The target was a family 1 glycosyl transferase from Flavobacteriales.

Target sequence: MKKKIIISAFSSLYTDQRIEKVCRTLHENGYQMELIGNDWNGAEQMERPYPFSRIHLSSTSLKTAYFEFNWKLYHQLKKKSDHNTILYANDVDALLSNYLIAKKLNIPLVFDSHEIFSEMPAIQGKMSQKIWRYLEKKVIPKLKFMITASGSYAKWFQKKYGADPVVIQNAPRRQDFTMEIPENNPKIFLYQGSINPFRGIDKAILAMHHLDGVVFKIAGDGPRKKEYQALVSREKLDHKVQFLGKLKPEDLRKITVTADVGMSIEENGGESYFYSLPNKVLDCIQSRVPLILSNLPEMQNIKNQFDVGEIIKDHQPENIAAAVQKILDNGRESYQDELEKASKVFCWENEEIKLLKVFEKASE

Starting minibinder: DDDDDDDDEEEDELEDRIVDKIFPIFTYLMGIVDEIEKLDEKDDKSEEEKKEKKKLMKLFKDGLDLLDKLFD

Backbone model:
């Protein structure tokens, strides 16, 4: 009989794709599990084949909500845990209570740091960063079982804290690709994802001045959408740039598979962004779409393994356009062998094997 | 002896009370951070405001030192 796993995250759970994938893998492999999130960002009704619950948070600010969550979570973990339990903490904002219960009961703790929380752009240079760095420094060096989302993150944690995390990427489930590649006129250049700062979207819009016979489609929503729509109008690029809005996953894939060139050109918004492996890179690979990439460590690592696109020289619009044009000149078909190989490597089916090994070791 | 059973329950309750102090200390530290950030939003701080920031920075350090004792 496999051990019981209590999984917790500061998350509404409903849209959390990493949590959904890890929980389904553990459930399908015979672990008895329970998932605990919260209602900070909503309490959308969902169905899962395993028990889950959401802690109610009454705080009016995120800073106090983090520690209200951990206080309430600590008491739930104390009630639900025994000596046959493994705790699975997702990110630093769920770590404190899990660590204290694991220490109290002398039970295994698996810590999954989805990103470098203390080094996210939103808190760079703020005093609150010191509190998160303090918590990381006190806990991470003592952890026996750690997971993170990229090789660069793993090296960062090793250098900073001497940790040895297992790399489990945010890879999508593998998808077959059986359609014929469309012959688009105009060619389709696609951004998919949140319309946030530091994604290079504004610079890609400006790059459209240097591209003929190409339409730039932006699928998503976010705080910069109206600003970028205004940029398109000011630059008189309305006929070359289309905002598609936020699409349901099945509708988004129908668009993505038709694209000639995708993009993931993150700018350096801090160490967490610098060392990230963005989901949209792996999504394009699963749709067999070559893409332009930032000159950042995880992008370089993918390009060194598989020729799946072009790394931009920098974020100058003419250099973005040059990378797009090079992919268009090569043609999407020319990338298909490398994208097929990459799709078999960068998939959840490969990542879940590593996840199961972590929990096998934590069960010993 | 009955004291052995009672001692185990009392020790567990004491450990819980010590751990329960850790969470309020983190909340207290976030409150101090909020006050310091409010002071830093001002372009020209008075001498009284500079003195208040120094006081808050000391309380922040003292709070972290207290957490160090509780984590050990």
């Amino acid at each position: 009989m496999k051990k019981k796993i209590i999984i917790s995250a500061f998350s509404s759970l409903y849209t959390d794709q990493r949590i959904e994938k890890v929980c389904r893998t553990l459930h399908e492999n015979g672990y008895q599990m329970e998932l605990i999130g919260n209602d900070w960002n909503g309490a959308e009704q969902m169905e899962r084949p395993y028990p889950f619950s959401r802690i109610h948070l009454s705080s009016t600010s995120l800073k106090t909500a983090y520690f209200e969550f951990n206080w309430k979570l600590y008491h739930q973990l104390k009630k639900k845990s025994d000596h046959n339990t493994i705790l699975y903490a997702n990110d630093v904002d769920a770590l404190l209570s899990n660590y204290l219960i694991a220490k109290k009961l002398n039970i295994p703790l698996v810590f999954d740091s989805h990103e470098i929380f203390s080094e996210m752009p939103a808190i760079q240079g703020k005093m609150s960063q010191k509190i998160w760095r303090y918590l990381e420094k006190k806990v991470i060096p003592k952890l026996k079982f750690m997971i993170t989302a990229s090789g660069s993150y793993a090296k960062w944690f090793q250098k900073k804290y001497g940790a040895d995390p297992v790399v489990i990427q945010n890879a999508p489930r593998r998808q077959d690709f059986t359609m014929e590649i469309p012959e688009n006129n105009p060619k389709i250049f696609l951004y998919q994802g949140s319309i946030n700062p530091f994604r290079g979207i504004d610079k890609a819009i400006l790059a459209m001045h240097h591209l003929d016979g190409v339409v730039f489609k932006i699928a998503g929503d976010g705080p910069r959408k109206k600003e970028y729509q205004a940029l398109v109008s000011r630059e008189k690029l309305d006929h070359k740039v289309q905002f598609l809005g936020k699409l349901k996953p099945e509708d988004l894939r129908k668009i993505t598979v038709t694209a000639d060139v995708g993009m993931s050109i993150e700018e350096n918004g801090g160490e967490s962004y610098f060392y990230s492996l963005p989901n949209k890179v792996l999504d394009c690979i699963q749709s067999r779409v070559p893409l332009i990439l930032s000159n950042l460590p995880e992008m370089q690592n993918i390009k060194n393994q598989f020729d799946v696109g072009e790394i931009i020289k920098d974020h100058q619009p003419e250099n973005i356009a040059a990378a797009v044009q090079k992919i268009l000149d090569n043609g999407r078909e020319s990338y298909q062998d490398e994208l097929e190989k990459a799709s078999k490597v960068f998939c959840w089916e490969n990542e879940e094997i590593k996840l199961l090994k972590v929990f096998e070791k934590a069960s010993e | 002896d009955d004291d052995d059973d009672d001692d185990d329950e009392e020790e567990d309750e004491l450990e819980d009370r010590i751990v329960d102090k850790i969470f309020p200390i983190f909340t207290y530290l976030m409150g101090i951070v909020d006050e310091i950030e409010k002071l830093d939003e001002k372009d020209d701080k008075s001498e009284e405001e500079k003195k208040e920031k120094k006081k808050l920075m000391k309380l922040f350090k003292d709070g972290l030192d207290l957490l160090d004792k509780l984590f050990d």

All structures and binding effects described here were computed with a model, and none was measured.

## Step 1: p.Met30Gln

Binder Met30, in the first helix, lay against target Lys63, Phe67, Ile131 and Trp132. With glutamine in its place, predicted affinity fell, and the starting design remained the parent, the best design so far. Gln30 kept only the contact with Lys63. A polar amide probably suited this largely hydrophobic patch less well than methionine did.

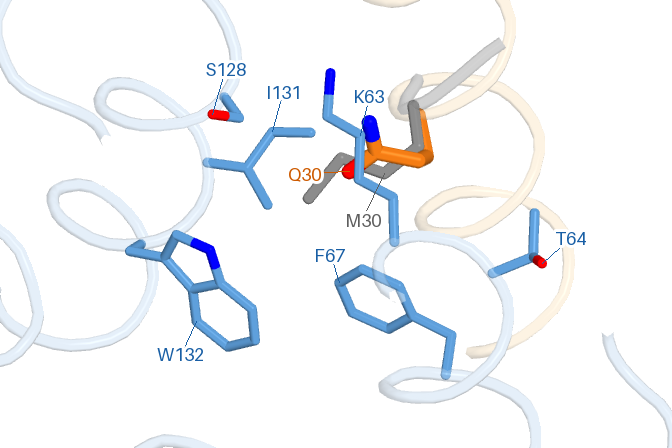
The p.Met30Gln edit near target Lys63, Phe67, Ile131 and Trp132, with the old side chain gray, the new one orange and target residues blue. The close-ups each come from a single predicted structure, whose polar contacts are dashed; a bond that most other predictions lack is treated as absent in the text.

## Step 2: p.Met30Trp

The same methionine, which reached from target Lys63 to Trp132, became tryptophan. This design was predicted to bind more tightly and became the parent. Trp30 gave up target Phe67 but kept Lys63, Ile131 and Trp132 and added Tyr66 and Ser128. The broad indole ring likely covered the patch more fully while remaining mostly nonpolar.

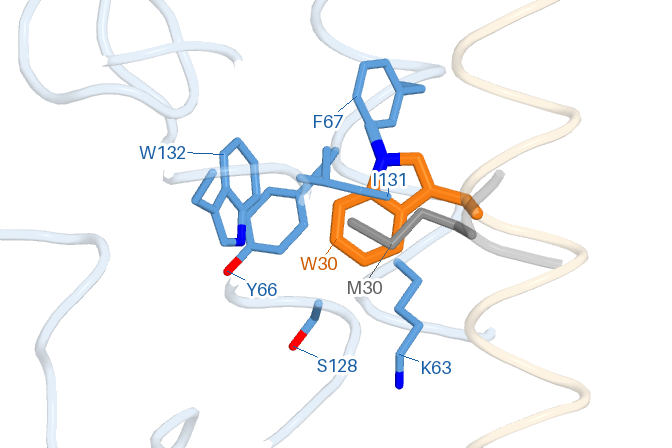
The p.Met30Trp edit among target Lys63, Tyr66, Phe67, Ser128, Ile131 and Trp132.

## Step 3: p.Ile22Leu + p.Phe71Val

Binder Ile22 touched target Leu96, while binder Phe71, in the second helix, met Leu96, Tyr99, Tyr134 and Lys138. Together the edits were expected to hurt greatly, and they were dropped. The binder could no longer be placed reliably on the target, so there were no new contacts to read. Valine may have been too short to replace the ring, but the reshaped side chain at position 22 could also have contributed.

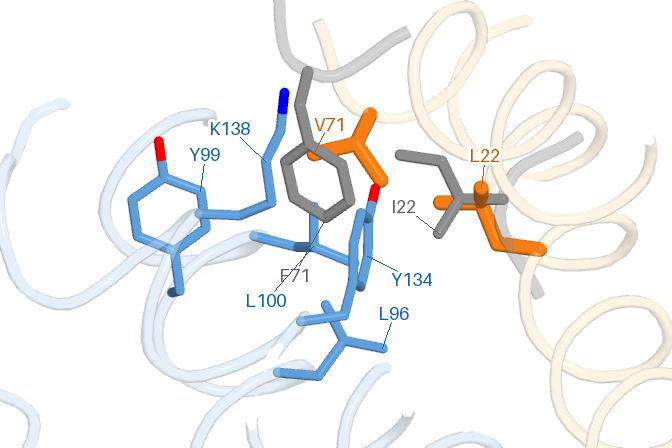
The p.Ile22Leu + p.Phe71Val edits with target Leu96, Tyr99, Leu100, Tyr134 and Lys138.

## Step 4: p.Lys38Ala

Binder Lys38, in the first helix, had no lasting contact with the target. Trimming it to alanine left predicted affinity about the same, and the parent was kept. Ala38 also stayed clear of the target, which probably explained the indifference.

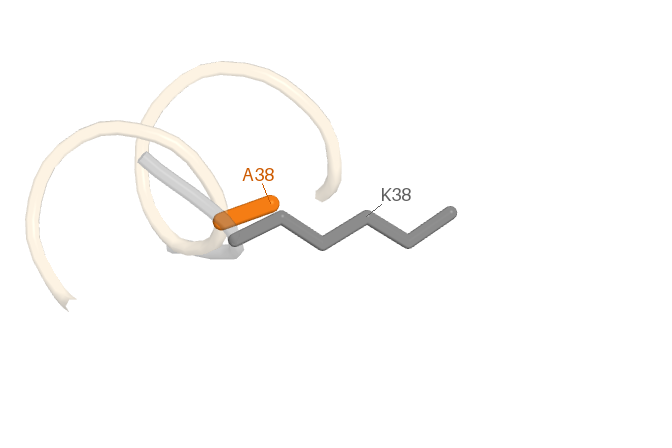
The p.Lys38Ala edit, with no target residue near enough to draw.

## Step 5: p.Trp30Tyr

Tyrosine replaced binder Trp30, which rested on target Lys63, Tyr66, Ser128, Ile131 and Trp132. The result was expected to be a weaker binder, so tryptophan stayed. Tyr30 touched target Lys63, Phe67 and Ile131 and hydrogen-bonded to Trp132, but missed Tyr66 and Ser128. The new bond apparently could not repay the packing lost with the smaller ring.

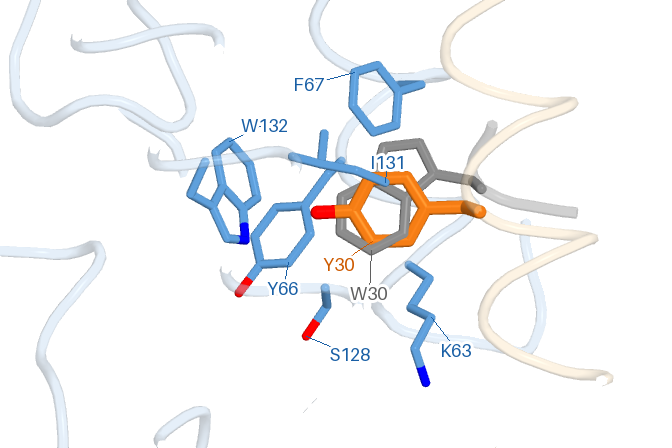
The p.Trp30Tyr edit beside target Lys63, Tyr66, Phe67, Ser128, Ile131 and Trp132.

## Step 6: p.Glu37Asp

Binder Glu37, in the first helix, formed a salt bridge with target Lys63. Shortening it to aspartate was expected to hurt, and the edit was not kept. Asp37 still made the bridge, so that contact did not explain the result. Elsewhere, binder Glu15 stopped packing against target Lys104. The shorter acid may also have met its partner with poorer geometry.

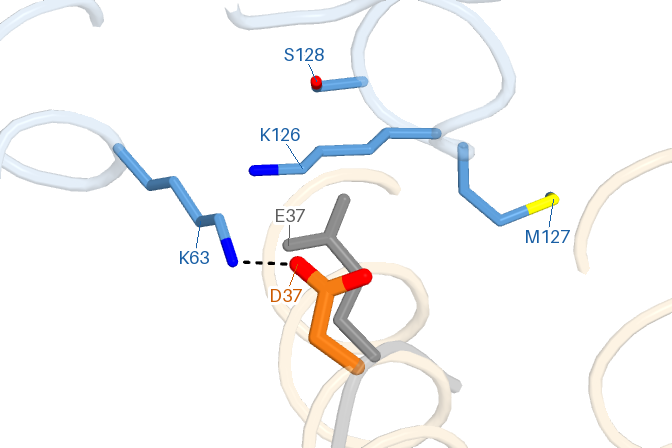
The p.Glu37Asp edit near target Lys63, Lys126, Met127 and Ser128.

## Step 7: p.Asp16Glu + p.Val19Asn

In the first helix, binder Asp16 made salt bridges with target Lys78 and Lys104, and binder Val19 leaned on Tyr74 and Leu100. Predicted affinity rose with the pair, and both edits entered the parent.

Glu16 had no persistent contact, and Asn19 only grazed target Tyr74 and His75. However, binder Leu14 now met target Lys103 and Lys104, and binder Glu15 hydrogen-bonded to Tyr74, although binder Asp12 lost target Lys104 and binder Phe71 lost Tyr134. This stretch of helix may have settled into a better position, but neither edit could be credited alone.

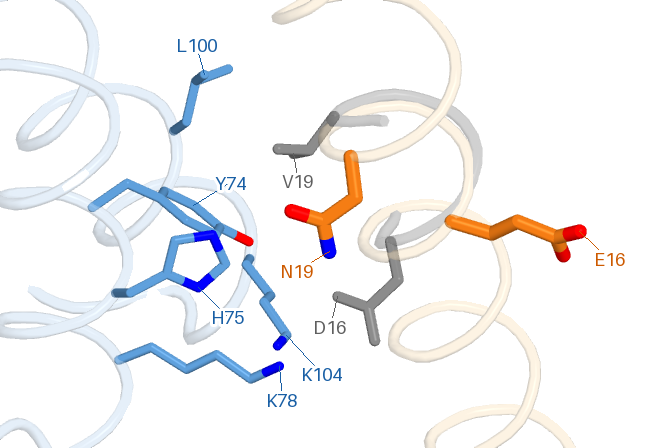
The p.Asp16Glu + p.Val19Asn edits with target Tyr74, His75, Lys78, Leu100 and Lys104.

## Step 8: p.Asp34Ala + p.Leu64Phe

Binder Asp34, in the first helix, touched target Lys63, and binder Leu64, in the second, touched Tyr134. The edited design was predicted to bind much more weakly and was discarded. Ala34 lost its contact, while Phe64 reached target Ile131 as well as Tyr134. The contacts that binder Leu14 and Glu15 had just gained disappeared. The bulkier ring may have shifted the binder, though this step could not separate the edits.

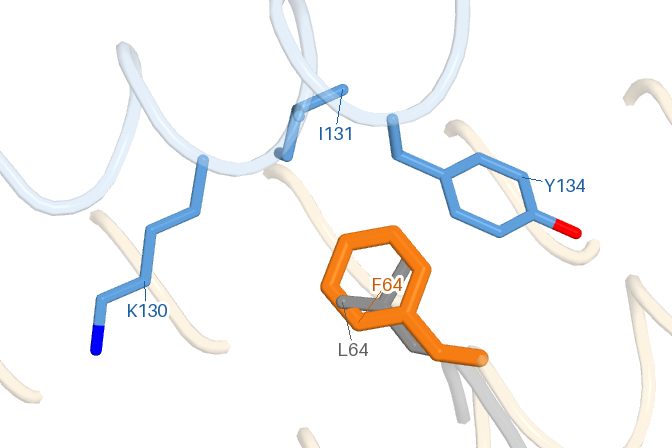
The p.Leu64Phe edit beside target Lys130, Ile131 and Tyr134.

## Step 9: p.Phe23Ile

Binder Phe23, in the first helix, sat in a pocket of target Phe67, Asn70, Trp71, Tyr74, Leu96 and Leu100. Predicted affinity fell with isoleucine, and the parent stood. Ile23 retained all those neighbors except Asn70, while binder Leu14 and Glu15 again lost their recent gains. A branched aliphatic chain probably fitted the aromatic walls less snugly than a flat ring.

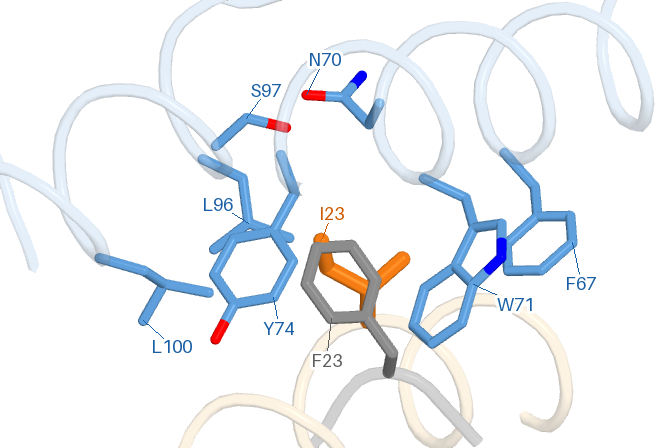
The p.Phe23Ile edit among target Phe67, Asn70, Trp71, Tyr74, Leu96 and Leu100.

## Step 10: p.Glu11Lys + p.Asp72Asn

Binder Glu11, in the first helix, brushed target His83 and Lys104. The binder's terminal Asp72 made salt bridges with target Lys138 and Lys142 and a backbone hydrogen bond with Lys103. The variant was expected to be a far weaker binder and was set aside. Lys11 found no stable partner, and Asn72 merely skimmed Lys138. Both edits made the binder less negative near target lysines, so either could have reduced electrostatic attraction.

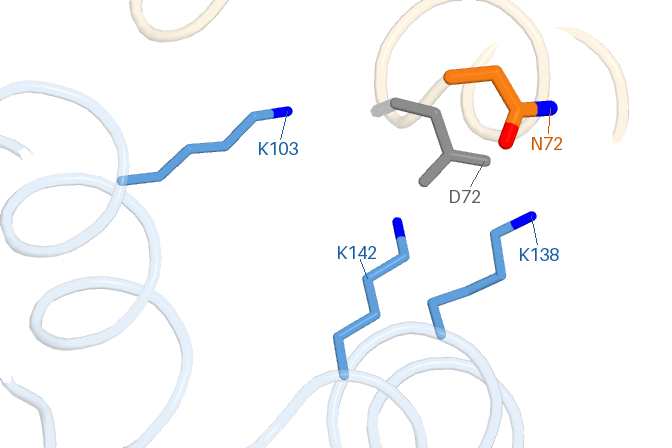
The p.Asp72Asn edit near target Lys103, Lys138 and Lys142.

## Step 11: p.Phe23Ala

This edit removed the ring of binder Phe23 from the pocket around target Trp71, Tyr74 and Leu96. Predicted affinity fell steeply, and phenylalanine was retained. Ala23 reached only Trp71, probably leaving much of the pocket empty. Together with the milder loss for isoleucine, this suggested that both volume and shape mattered.

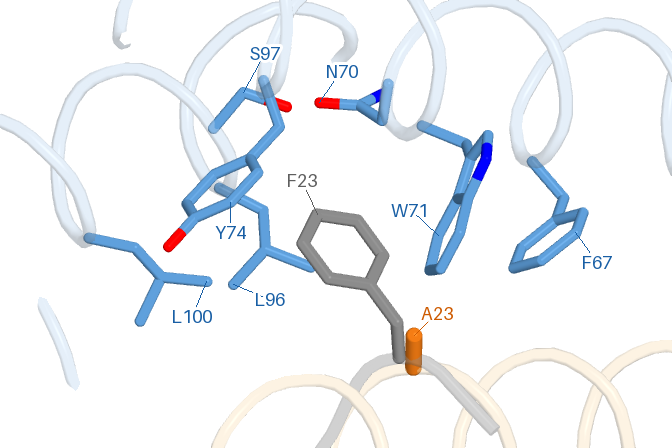
The p.Phe23Ala edit with target Phe67, Asn70, Trp71, Tyr74, Leu96 and Leu100.

## Step 12: p.Glu48Ala + p.Met57Lys

In the binder's second helix, Glu48 had no regular target partner, and Met57 lay against target Met127. The edits were expected neither to help nor to hurt appreciably, and the parent was unchanged. Ala48 remained off the interface, and Lys57 made only glancing contact with Met127. The methionine's packing therefore seemed to contribute little.

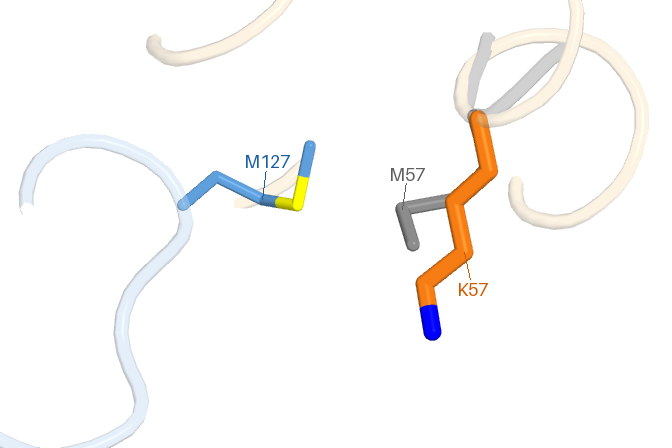
The p.Met57Lys edit beside target Met127.

## Step 13: p.Phe26Tyr

Binder Phe26, in the first helix, contacted target Leu96 and Ile131. With a hydroxyl added to the ring, the design was expected to be a stronger binder, and it became the parent. Tyr26 kept Leu96 and traded Ile131 for target Phe67. No hydrogen bond to the target appeared, so better aromatic packing was a plausible but uncertain reason.

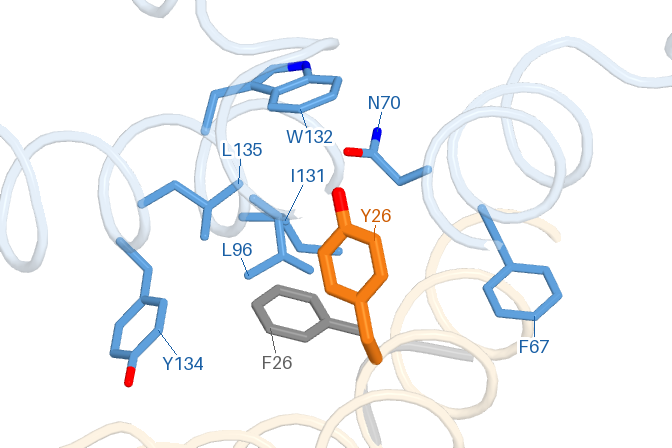
The p.Phe26Tyr edit among target Phe67, Asn70, Leu96, Ile131 and Trp132.

## Step 14: p.Asp34Ala

In this parent, binder Asp34 hydrogen-bonded to target Ser61 and rested against Lys63. Predicted affinity was essentially unchanged with alanine, and the edit was not carried forward. Ala34 lost the bond but still touched Lys63. The aspartate thus looked dispensable, which pointed to p.Leu64Phe as the likelier cause of the loss in step 8, although the parents differed at position 26.

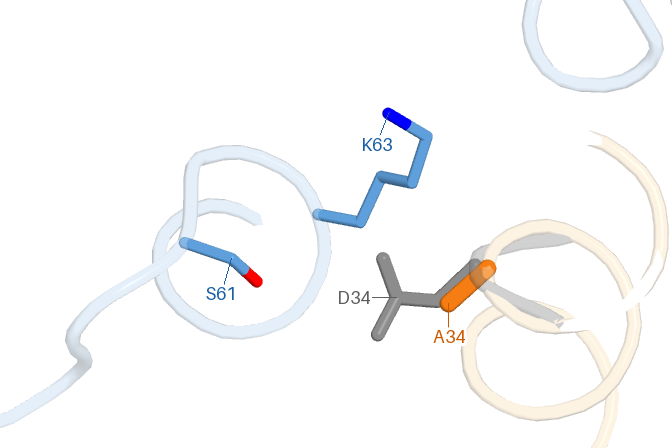
The p.Asp34Ala edit near target Ser61 and Lys63.

## Step 15: p.Trp30Glu

Glutamate replaced binder Trp30, which still covered target Lys63, Tyr66, Ser128, Ile131 and Trp132. The design was predicted to bind far more weakly, and the parent was kept. Glu30 touched only Ile131 and formed no salt bridge with Lys63. Losing the indole and placing a charge against a hydrophobic surface were probably both costly.

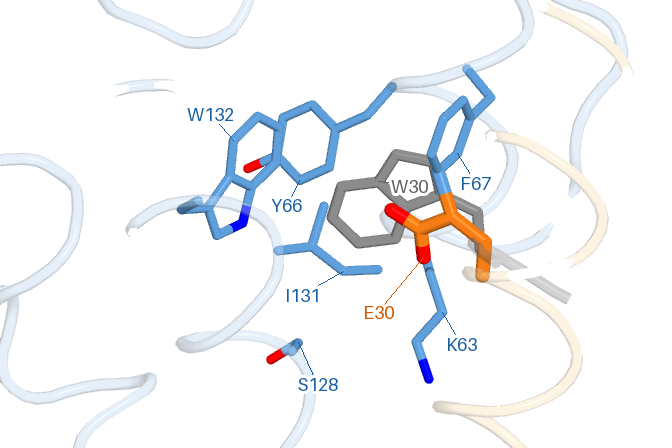
The p.Trp30Glu edit with target Lys63, Tyr66, Ser128, Ile131 and Trp132.

## The resulting design

The best design came from step 13 and carried p.Asp16Glu + p.Val19Asn + p.Phe26Tyr + p.Met30Trp. It was predicted to bind much more tightly than the starting design, with a confidently modelled interface.

Final sequence: DDDDDDDDEEEDELEERINDKIFPIYTYLWGIVDEIEKLDEKDDKSEEEKKEKKKLMKLFKDGLDLLDKLFD

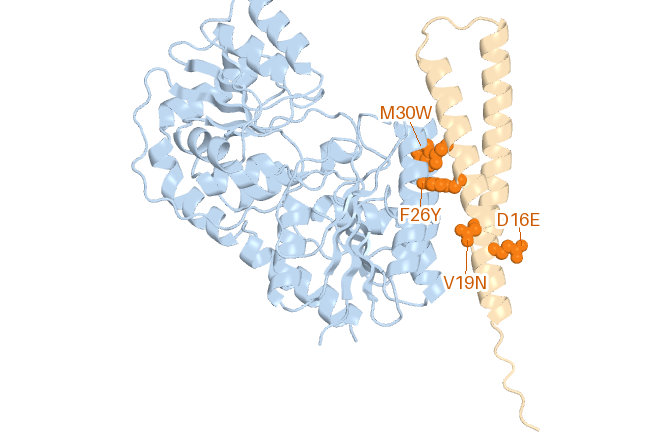
The whole final complex, with the target pale blue, the binder pale orange and side chains that differ from the start as orange spheres.

The predictions favored an aromatic core on the binder's first helix: phenylalanine at 23 for the pocket around target Trp71 and Tyr74, tyrosine at 26 against Phe67 and Leu96, and tryptophan at 30 across Ile131 and Trp132. Around that core they favored acids facing target lysines, with glutamate preferred to aspartate at binder position 37. Binder Glu16 and Asn19 were favored as a pair, perhaps acting through their neighbors. Keeping binder Leu64, Phe71 and Asp72 also looked prudent, though that evidence came from paired edits.

Binder positions 34, 38, 48 and 57 tolerated the substitutions tried. The predictions argued against smaller or more polar side chains at 23 and 30 and, less certainly, against extra bulk at 64, a small residue at 71, or less negative charge near the target's lysines.